# Antibody substitutions on the helical face of a Nakamurella three-helix bundle

The binder covers a patch of helices and a connecting loop, where exposed aromatic and aliphatic side chains lie among acidic residues and arginines. This surface belongs to a three-helix bundle dimerization domain-containing protein from Nakamurella sp., and the binder is an antibody Fv. All structures here are modeled, so every effect on binding is a prediction rather than a measurement.

Target sequence: MQNVDATAHEAREIDEVMARLRERFPTVGAERIRGVVEEEHRAFDGRPIRDFVPVFVERAAIERLRRPAA

Starting design: VH: QVQLQQSGPEDVKPGASVKISCKASGYSITSGLYVWNWVKQSPGKGLEWLAHILTSGRTTYNPSLKSRATLTVDKSSSTVYLELRSLTSEDSSVYYCARDTPEIFSIGLEYWGQGTTVTVSS VL: DIVMTQTPSSLPVSLGDQASISCRSSQSVYDGRLGDLLEWYLQKPGQSPKLLIYKASTRASGVPDRFSGSGSGTDFTLKISRVEAEDLGIYYCFQWLNSPYTFGAGTKLELK

Predicted complex (target, then binder):
């Protein structure tokens, strides 16, 4: 069962993640940051409990963005 | 190092409300997403998870609260709040705030406040 | 709600003993992305709880290696290889897979 309000809130949280990552990694291009965040966000598709998705997306993205692009 | 400081003890009458604060020190809470939790411990009983709030303001509550609780975060003061309403003697407990750490890929409650004792007596 | 059943409720020991504490969940606490969402906490007398183990088997920072966690799915064990005085207190397991997140009732580790 989908909660439209929870989905909208999660989307805003993901936008805030991208904004924080641009500040934290100022030399990384915005397109790479978006791509990494979107990929990590998709890794949680289909999970029934969404409470912590943006927390883990940010942590996973930070780990990937510390490394140079392959 | 992160420290969580809670507001002091509350001695209140049945039907009253309390608002417990939990202030983080050593950094700004707006530097990332954190998961702030409230945990209840009644005398002679174990721990009960009550609710969490993310720094973004998103909340989840234990149904056992029967909609009597509200969590808020004040980013400017690095403080989270638990408001409990319509108190009864069953609410007499120690209330802990606890926060996760971004250093692990899990929700581990690494940081705990000292606890706030709430006593509800007629 | 996921019910967490701890056994025993009280565990009397002598210092230097091995201790073993069981936690069983009424349903699996495994998440395919995040692993077993099972944690262990110790609350020493007069103190706040302290994280010992997360993801069933990973020790939190600063936790001595005499603590080990094992198990998966629904059955979990915390072992202390050589009990020290600082280990006395109440141990709780905790799941956060599904809200409401729940603790076990606790196991009191105490001197005989």
């Amino acid at each position: 069962m989908q909660n439209v309000d929870a989905t909208a809130h999660e989307a805003r949280e993901i936008d805030e993640v991208m904004a924080r990552l641009r500040e934290r990694f100022p030399t990384v291009g915005a397109e790479r940051i978006r791509g990494v965040v979107e990929e990590e966000h998709r890794a949680f598709d289909g999970r029934p409990i969404r409470d912590f998705v943006p927390v883990f997306v940010e942590r996973a993205a930070i780990e990937r963005l510390r490394r140079p692009a392959a | 190092q992160v420290q969580l400081q809670q507001s002091g003890p509350e001695d209140v009458k049945p039907g009253a409300s309390v608002k417990i604060s939990c202030k983080a020190s050593g950094y700004s809470i707006t530097s990332g997403l954190y998961v702030w939790n409230w945990v209840k411990q009644s005398p002679g009983k174990g721990l009960e998870w009550l609710a969490h709030i993310l720094t973004s303001g998103r909340t989840t509550y234990n149904p056992s609260l029967k909609s009597r609780a509200t969590l808020t975060v004040d980013k400017s003061s690095s403080t989270v709040y638990l408001e409990l309403r319509s108190l009864t003697s069953e609410d007499s407990s120690v209330y802990y705030c606890a926060r996760d750490t971004p250093e692990i890929f899990s929700i581990g409650l690494e940081y705990w406040g000292q606890g706030t004792t709430v006593t509800v007596s007629s | 709600d996921i019910v967490m059943t701890q056994t025993p409720s009280s565990l009397p020991v002598s210092l230097g003993d091995q201790a073993s504490i069981s936690c069983r969940s009424s349903q699996s606490v495994y998440d395919g992305r995040l692993g077993d969402l099972l944690e262990w906490y110790l609350q020493k007398p007069g103190q706040s709880p302290k994280l010992l183990i997360y993801k069933a088997s990973t020790r939190a920072s600063g936790v001595p290696d005499r603590f080990s966690g094992s198990g998966s799915g629904t059955d979990f064990t915390l072992k202390i290889s050589r009990v020290e005085a600082e280990d006395l207190g109440i141990y709780y397991c905790f799941q956060w897979l599904n809200s409401p997140y729940t603790f076990g009732a606790g196991t009191k580790l105490e001197l005989k």

Numbering runs sequentially along each chain. Binder residues are marked VH or VL, and unmarked residues are the target's. Each round is compared with the template, the best design so far.

## Round 1: VH D100L + VL N98S

What happens with VH D100L in CDR-H3 and VL N98S in CDR-L3?

Result: The predicted effect is negative. VH D100 forms a salt bridge with R59, whereas leucine only grazes F52, V55 and R59. VL position 98 brushes I49 either way, so the lost charge pair is the likelier cause.

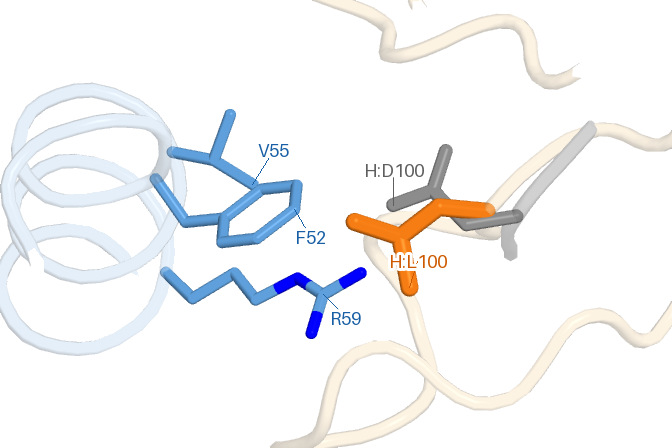
VH D100L near F52, V55 and R59, with the old side chain gray, the new one orange and target residues blue. Here and below, any dashes link polar atoms that lie close in one sampled model; the discussion ignores those that don't recur across predictions.

## Round 2: VH L33F + VH I107F

How do phenylalanines fare in CDR-H1 and CDR-H3, as VH L33F + VH I107F?

Result: This is a poorer predicted binder. VH F33 keeps the leucine's contacts with P54 and V55, reaches E13, E16, V17 and R20, and makes a backbone hydrogen bond to E58. VH F107 retains F52 but loses F56. A wider reach may not compensate for disturbed packing on these target rings.

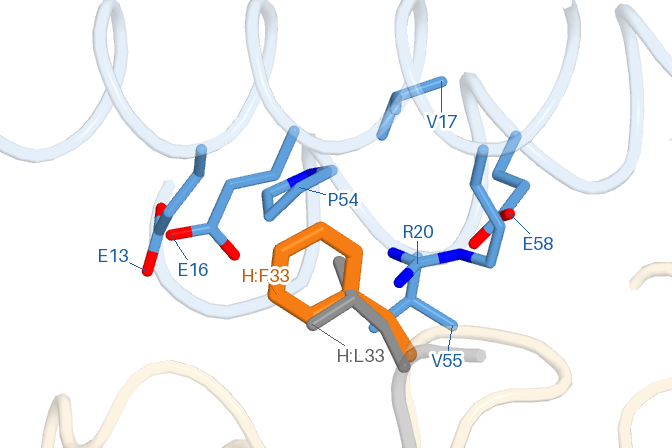
VH L33F with E13, E16, V17, R20, P54, V55 and E58.

## Round 3: VH T101I + VH P102L + VH I104Y

What does reworking CDR-H3 with VH T101I + VH P102L + VH I104Y do?

Result: The outcome is a predicted loss. VH positions 101 and 104 give up their backbone hydrogen bonds to R59, while VH L102 settles against R59 and VH Y104 against A60. VH L33 also leaves P54 and V55. Since backbone bonds are lost, the larger side chains may be reshaping the loop.

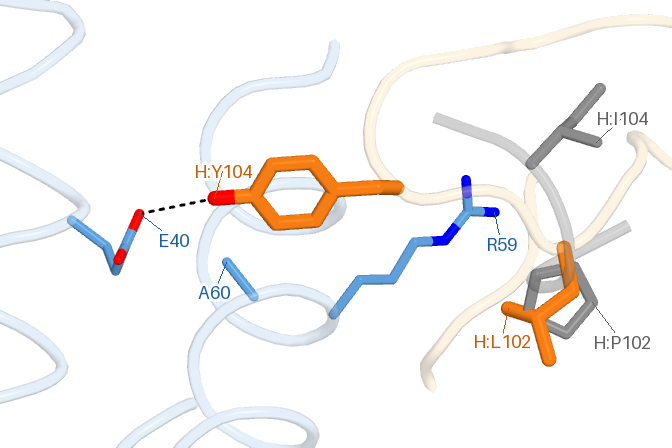
VH I104Y and VH P102L with E40, R59 and A60, the old binder overlaid on the new pose.

## Round 4: VH S31K + VL G32A

How does the design respond to VH S31K in CDR-H1 and VL G32A in CDR-L1?

Result: The predicted effect is negative. VH S31 skims R20, the lysine skims R24, and VL position 32 stays at the fringe of R47. These faint contacts explain little, though a positive charge near arginines or the loss of a flexible glycine could be costly.

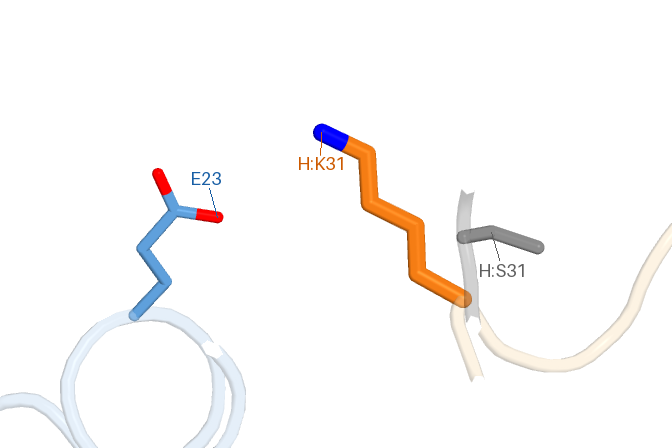
VH S31K with target E23.

## Round 5: VH D100L + VH S106N

What comes of pairing VH D100L with VH S106N in CDR-H3?

Result: The pair makes a poorer predicted binder. VH L100 rests against F52 but cannot form the R59 salt bridge, and VH N106 loses the serine's backbone hydrogen bond to R59. Added hydrophobic contact appears a poor trade for these polar links.

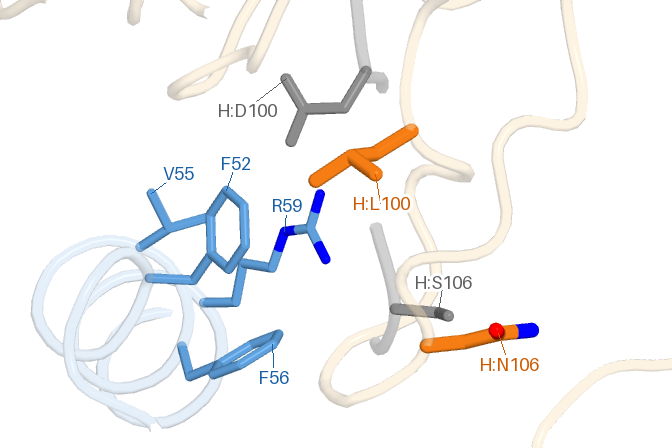
VH S106N and VH D100L with F52, V55, F56 and R59.

## Round 6: VH G32T + VH D100N

What is the effect of VH G32T in CDR-H1 alongside VH D100N?

Result: A predicted loss follows. Where glycine only brushes the target, VH T32 lies against R20 and hydrogen-bonds to E58. VH N100, similar in size to aspartate but neutral, has no lasting target contact. Every design that removes this charge fares worse, which suggests it matters, although it is never changed alone.

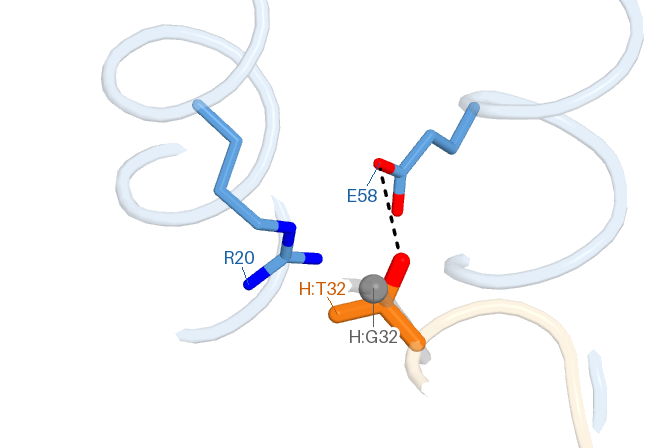
VH G32T with R20 and E58.

## Round 7: VH S56T + VH P102A

How do VH S56T in CDR-H2 and VH P102A in CDR-H3 compare with the template?

Result: Predicted binding is about the same, and the template stays. The pose shifts, and VH T56 meets R20 instead of hydrogen-bonding to E13 as serine does. VH position 102 remains marginal to R59. VH L33 trades P54 and V55 for E58 and R59, so gains may offset losses.

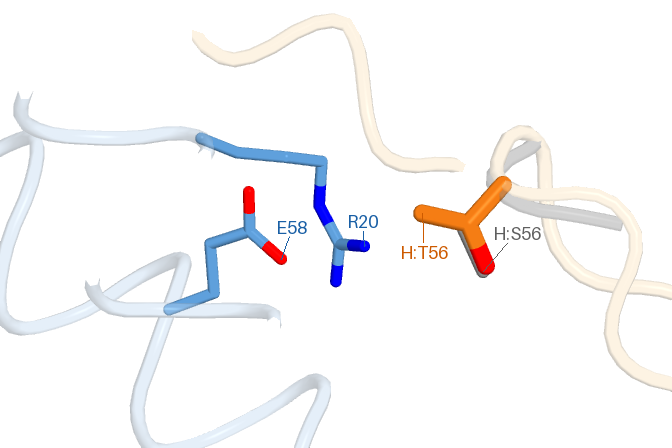
VH S56T with R20 and E58, the old binder overlaid on the new pose.

## Round 8: VH G32T + VH L109M + VL D31E

What does VH G32T + VH L109M + VL D31E do across CDR-H1, CDR-H3 and CDR-L1?

Result: This is a predicted gain, and all three substitutions enter the template. VH T32 hydrogen-bonds to E58, as does the backbone of VH L33, this time with VH D100 intact. The longer VL E31 keeps the aspartate's salt bridge to R47 and also reaches I49. VH position 109 has no stable target contact before or after. Adding contacts while preserving charge pairs plausibly helps, but no single substitution can be credited.

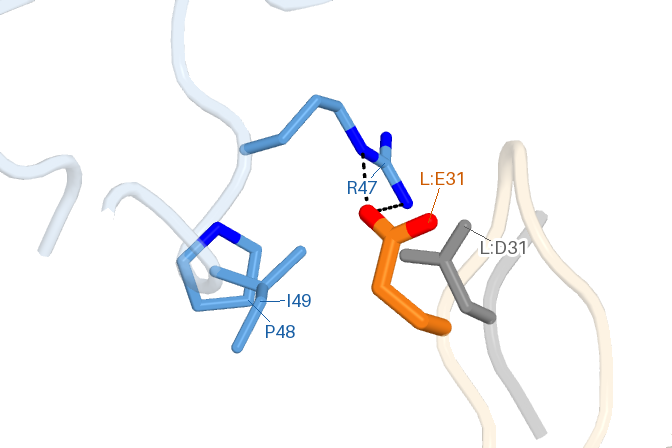
VL D31E with R47, P48 and I49.

## Round 9: VH L33K + VL L34Y

What happens when VH L33K + VL L34Y replaces leucines in CDR-H1 and CDR-L1?

Result: The predicted effect is strongly negative. VH K33 abandons P54, V55 and the backbone bond to E58 for contacts with R59, and brings its positive charge close to R24. VL Y34 keeps F44 and touches I49 but loses F56. Repulsion and lost hydrophobic packing probably add up.

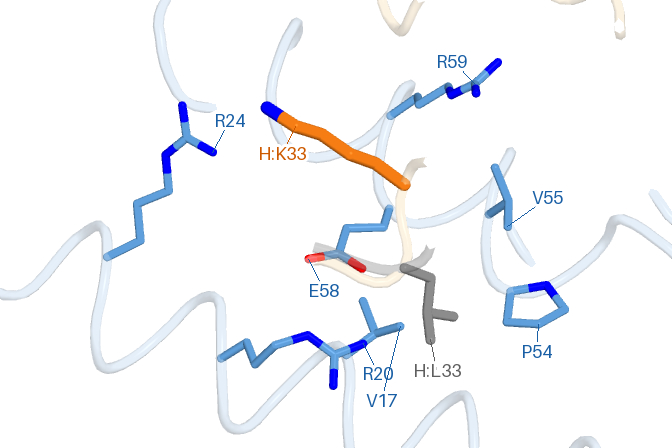
VH L33K with V17, R20, R24, P54, V55, E58 and R59.

## Round 10: VH T32S + VL E31Q

How does the design fare with VH T32S in CDR-H1 and VL E31Q in CDR-L1?

Result: It is a poorer predicted binder. Serine retains a hydroxyl but loses the E58 hydrogen bond, perhaps because threonine's methyl helps orient that group. Neutral VL Q31 lies against P48 and I49 without the R47 salt bridge. Either loss could be responsible.

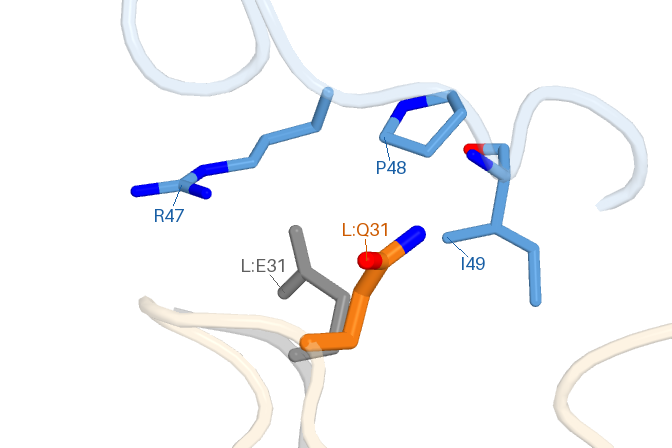
VL E31Q with R47, P48 and I49.

## Round 11: VH Y34L + VL Y101Q

What follows from exchanging tyrosines in CDR-H1 and CDR-L3 through VH Y34L + VL Y101Q?

Result: The predicted effect is positive, and both are carried forward. VH position 34 makes no persistent target contact in either form. VL Q101 only grazes F52, which the tyrosine leans against, while VH H52 gains a hydrogen bond to D51. Smaller side chains may let neighbors settle, but the contacts give only a partial explanation.

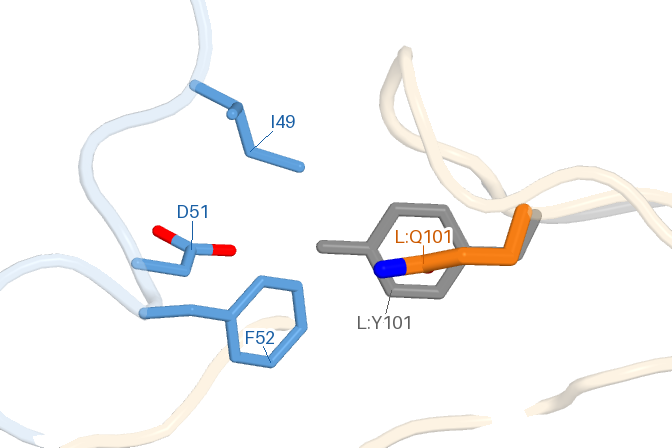
VL Y101Q with I49, D51 and F52.

## Round 12: VH W36F + VH F105M

What do VH W36F in CDR-H1 and VH F105M in CDR-H3 do together?

Result: They give a better predicted binder, which becomes the template. Neither residue at VH position 36 engages the target steadily. VH F105 covers F56, R59 and A60, whereas methionine keeps only F56. The contacts do not explain the gain, which might reflect a flexible side chain or better packing within the antibody.

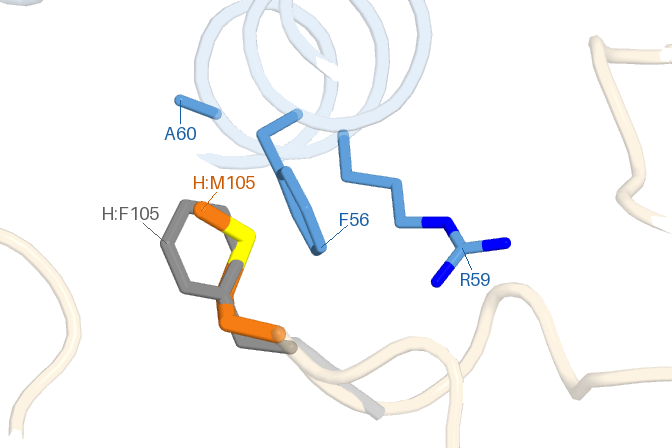
VH F105M with F56, R59 and A60.

## Round 13: VH S56R + VL L97V + VL N98Y

How does VH S56R in CDR-H2 fare with VL L97V + VL N98Y in CDR-L3?

Result: The combination is a predicted loss. VH R56 gives up the serine's hydrogen bond to E13 and sits near the like-charged R20. VL position 97 stays peripheral to P48 and I49, and VL Y98 makes fuller contact with P48. The threonine design in round 7 loses the same bond without a net cost, so repulsion is the stronger suspect.

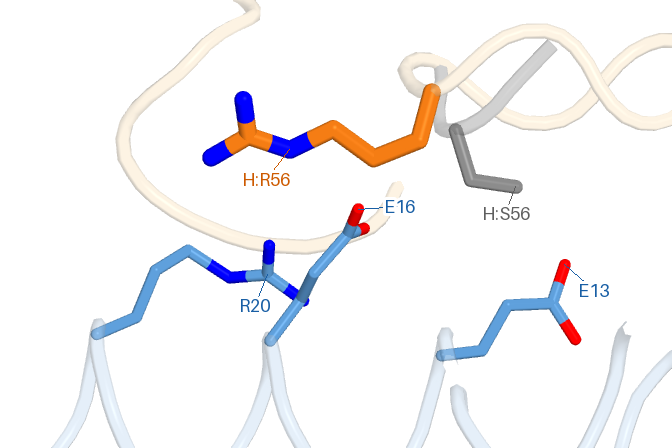
VH S56R with E13, E16 and R20.

## Round 14: VH T101S + VH I104L

What is the effect of VH T101S + VH I104L in CDR-H3?

Result: The predicted effect is neutral, and neither is kept. Both positions preserve their hydrogen bonds to R59. These come from the backbone, so similar side chains can presumably serve as long as the loop holds its shape.

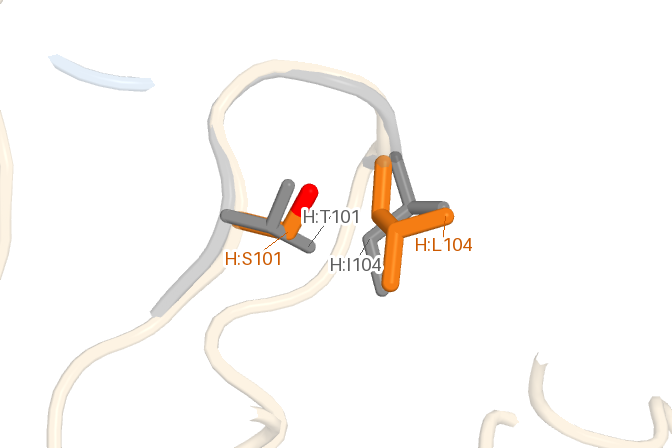
VH I104L and VH T101S, with no target residue close enough to be drawn.

## Round 15: VH S31A + VH I107L

What comes of VH S31A in CDR-H1 with VH I107L in CDR-H3?

Result: Predicted binding changes little, so the template stands. VH position 31 remains at the interface edge, and VH L107 meets F52 and F56 just as isoleucine does. The hydrogen bonds from VH T32 to E58 and VH H52 to D51 disappear, perhaps balanced by a new one from VH R58 to the D51 backbone.

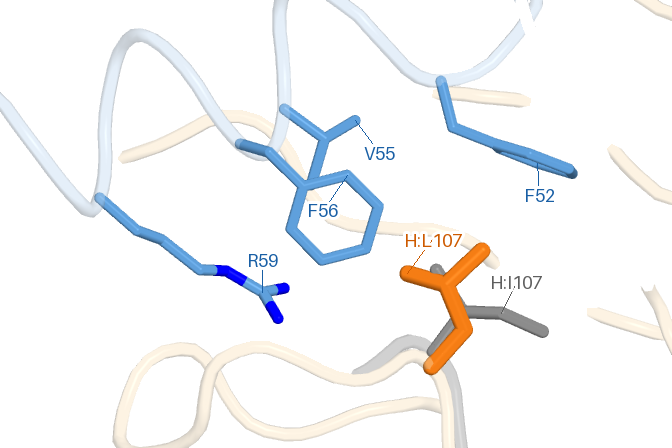
VH I107L with F52, V55, F56 and R59.

## Round 16: VH I104Y + VL L34I

How does the design respond to VH I104Y in CDR-H3 and VL L34I in CDR-L1?

Result: There is no clear predicted gain or loss, and the template is retained. VH Y104 keeps the backbone bond to R59, so tyrosine here need not disrupt the loop as seen in round 3. VL I34 lets go of I49 but holds F44 and F56, suggesting that either aliphatic isomer suits these rings.

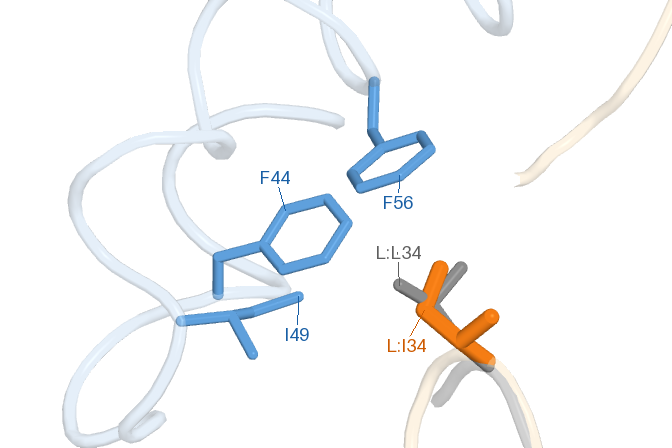
VL L34I with F44, I49 and F56.

## Round 17: VH V35P + VH I107L

What happens with VH V35P in CDR-H1 alongside VH I107L?

Result: The predicted effect is negative. VH P35 adds V55 to the valine's contact with F52, and VH L107 still meets F52 and F56. The hydrogen bond changes resemble those of round 15, where this leucine is tolerated. That points to proline, whose rigid backbone may strain CDR-H1.

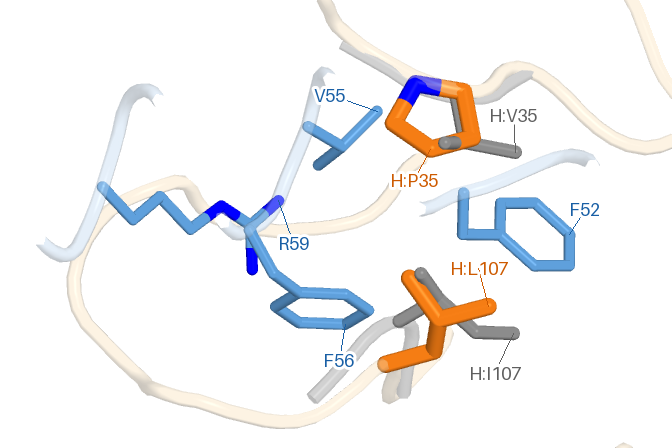
VH I107L and VH V35P with F52, V55, F56 and R59.

## The final design

The best design comes from round 12. It is a far better predicted binder than the start, with a confidently modeled interface, and carries VH G32T + VH Y34L + VH W36F + VH F105M + VH L109M + VL D31E + VL Y101Q.

Final sequence: VH: QVQLQQSGPEDVKPGASVKISCKASGYSITSTLLVFNWVKQSPGKGLEWLAHILTSGRTTYNPSLKSRATLTVDKSSSTVYLELRSLTSEDSSVYYCARDTPEIMSIGMEYWGQGTTVTVSS VL: DIVMTQTPSSLPVSLGDQASISCRSSQSVYEGRLGDLLEWYLQKPGQSPKLLIYKASTRASGVPDRFSGSGSGTDFTLKISRVEAEDLGIYYCFQWLNSPQTFGAGTKLELK

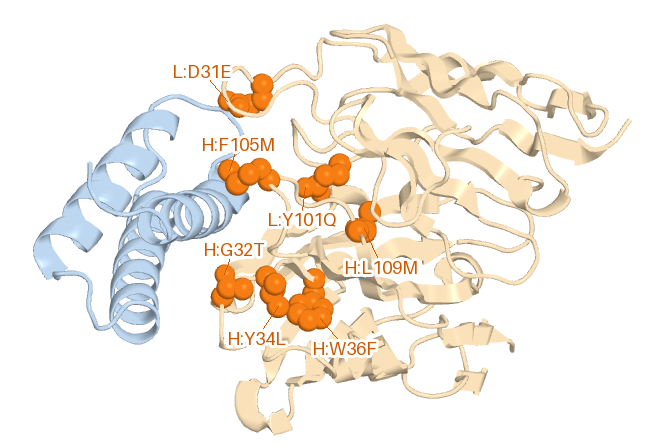
The final complex, with the target pale blue, the binder pale orange and side chains that differ from the start as orange spheres.

## What this target wants from a binder

The predictions favor hydrophobic cover over F44, F52, P54, V55 and F56. Aliphatic side chains at VH L33, VH V35, VH L54, VH I107 and VL L34 supply it, together with VH M105 and the aromatic VL W96. Leucine and isoleucine appear interchangeable at VH position 107 and VL position 34, while designs with rings there fare worse.

Around this center, the predictions favor complementary charges: VH D100 for R59, an acid at VL position 31 for R47, VH R58 for E13 and VL R33 for E40. R59 also binds the backbone at VH positions 101, 104 and 106, so CDR-H3 should keep its shape. Hydrogen bonds from VH T32 to E58, VH S56 to E13, and VH H52 and VH T60 to D51 complete the rim.

The models argue against neutralizing the acids facing R47 and R59, placing positive charge near R20 or R24, and putting proline at VH position 35. Because substitutions are always tested in groups, these preferences remain inferences.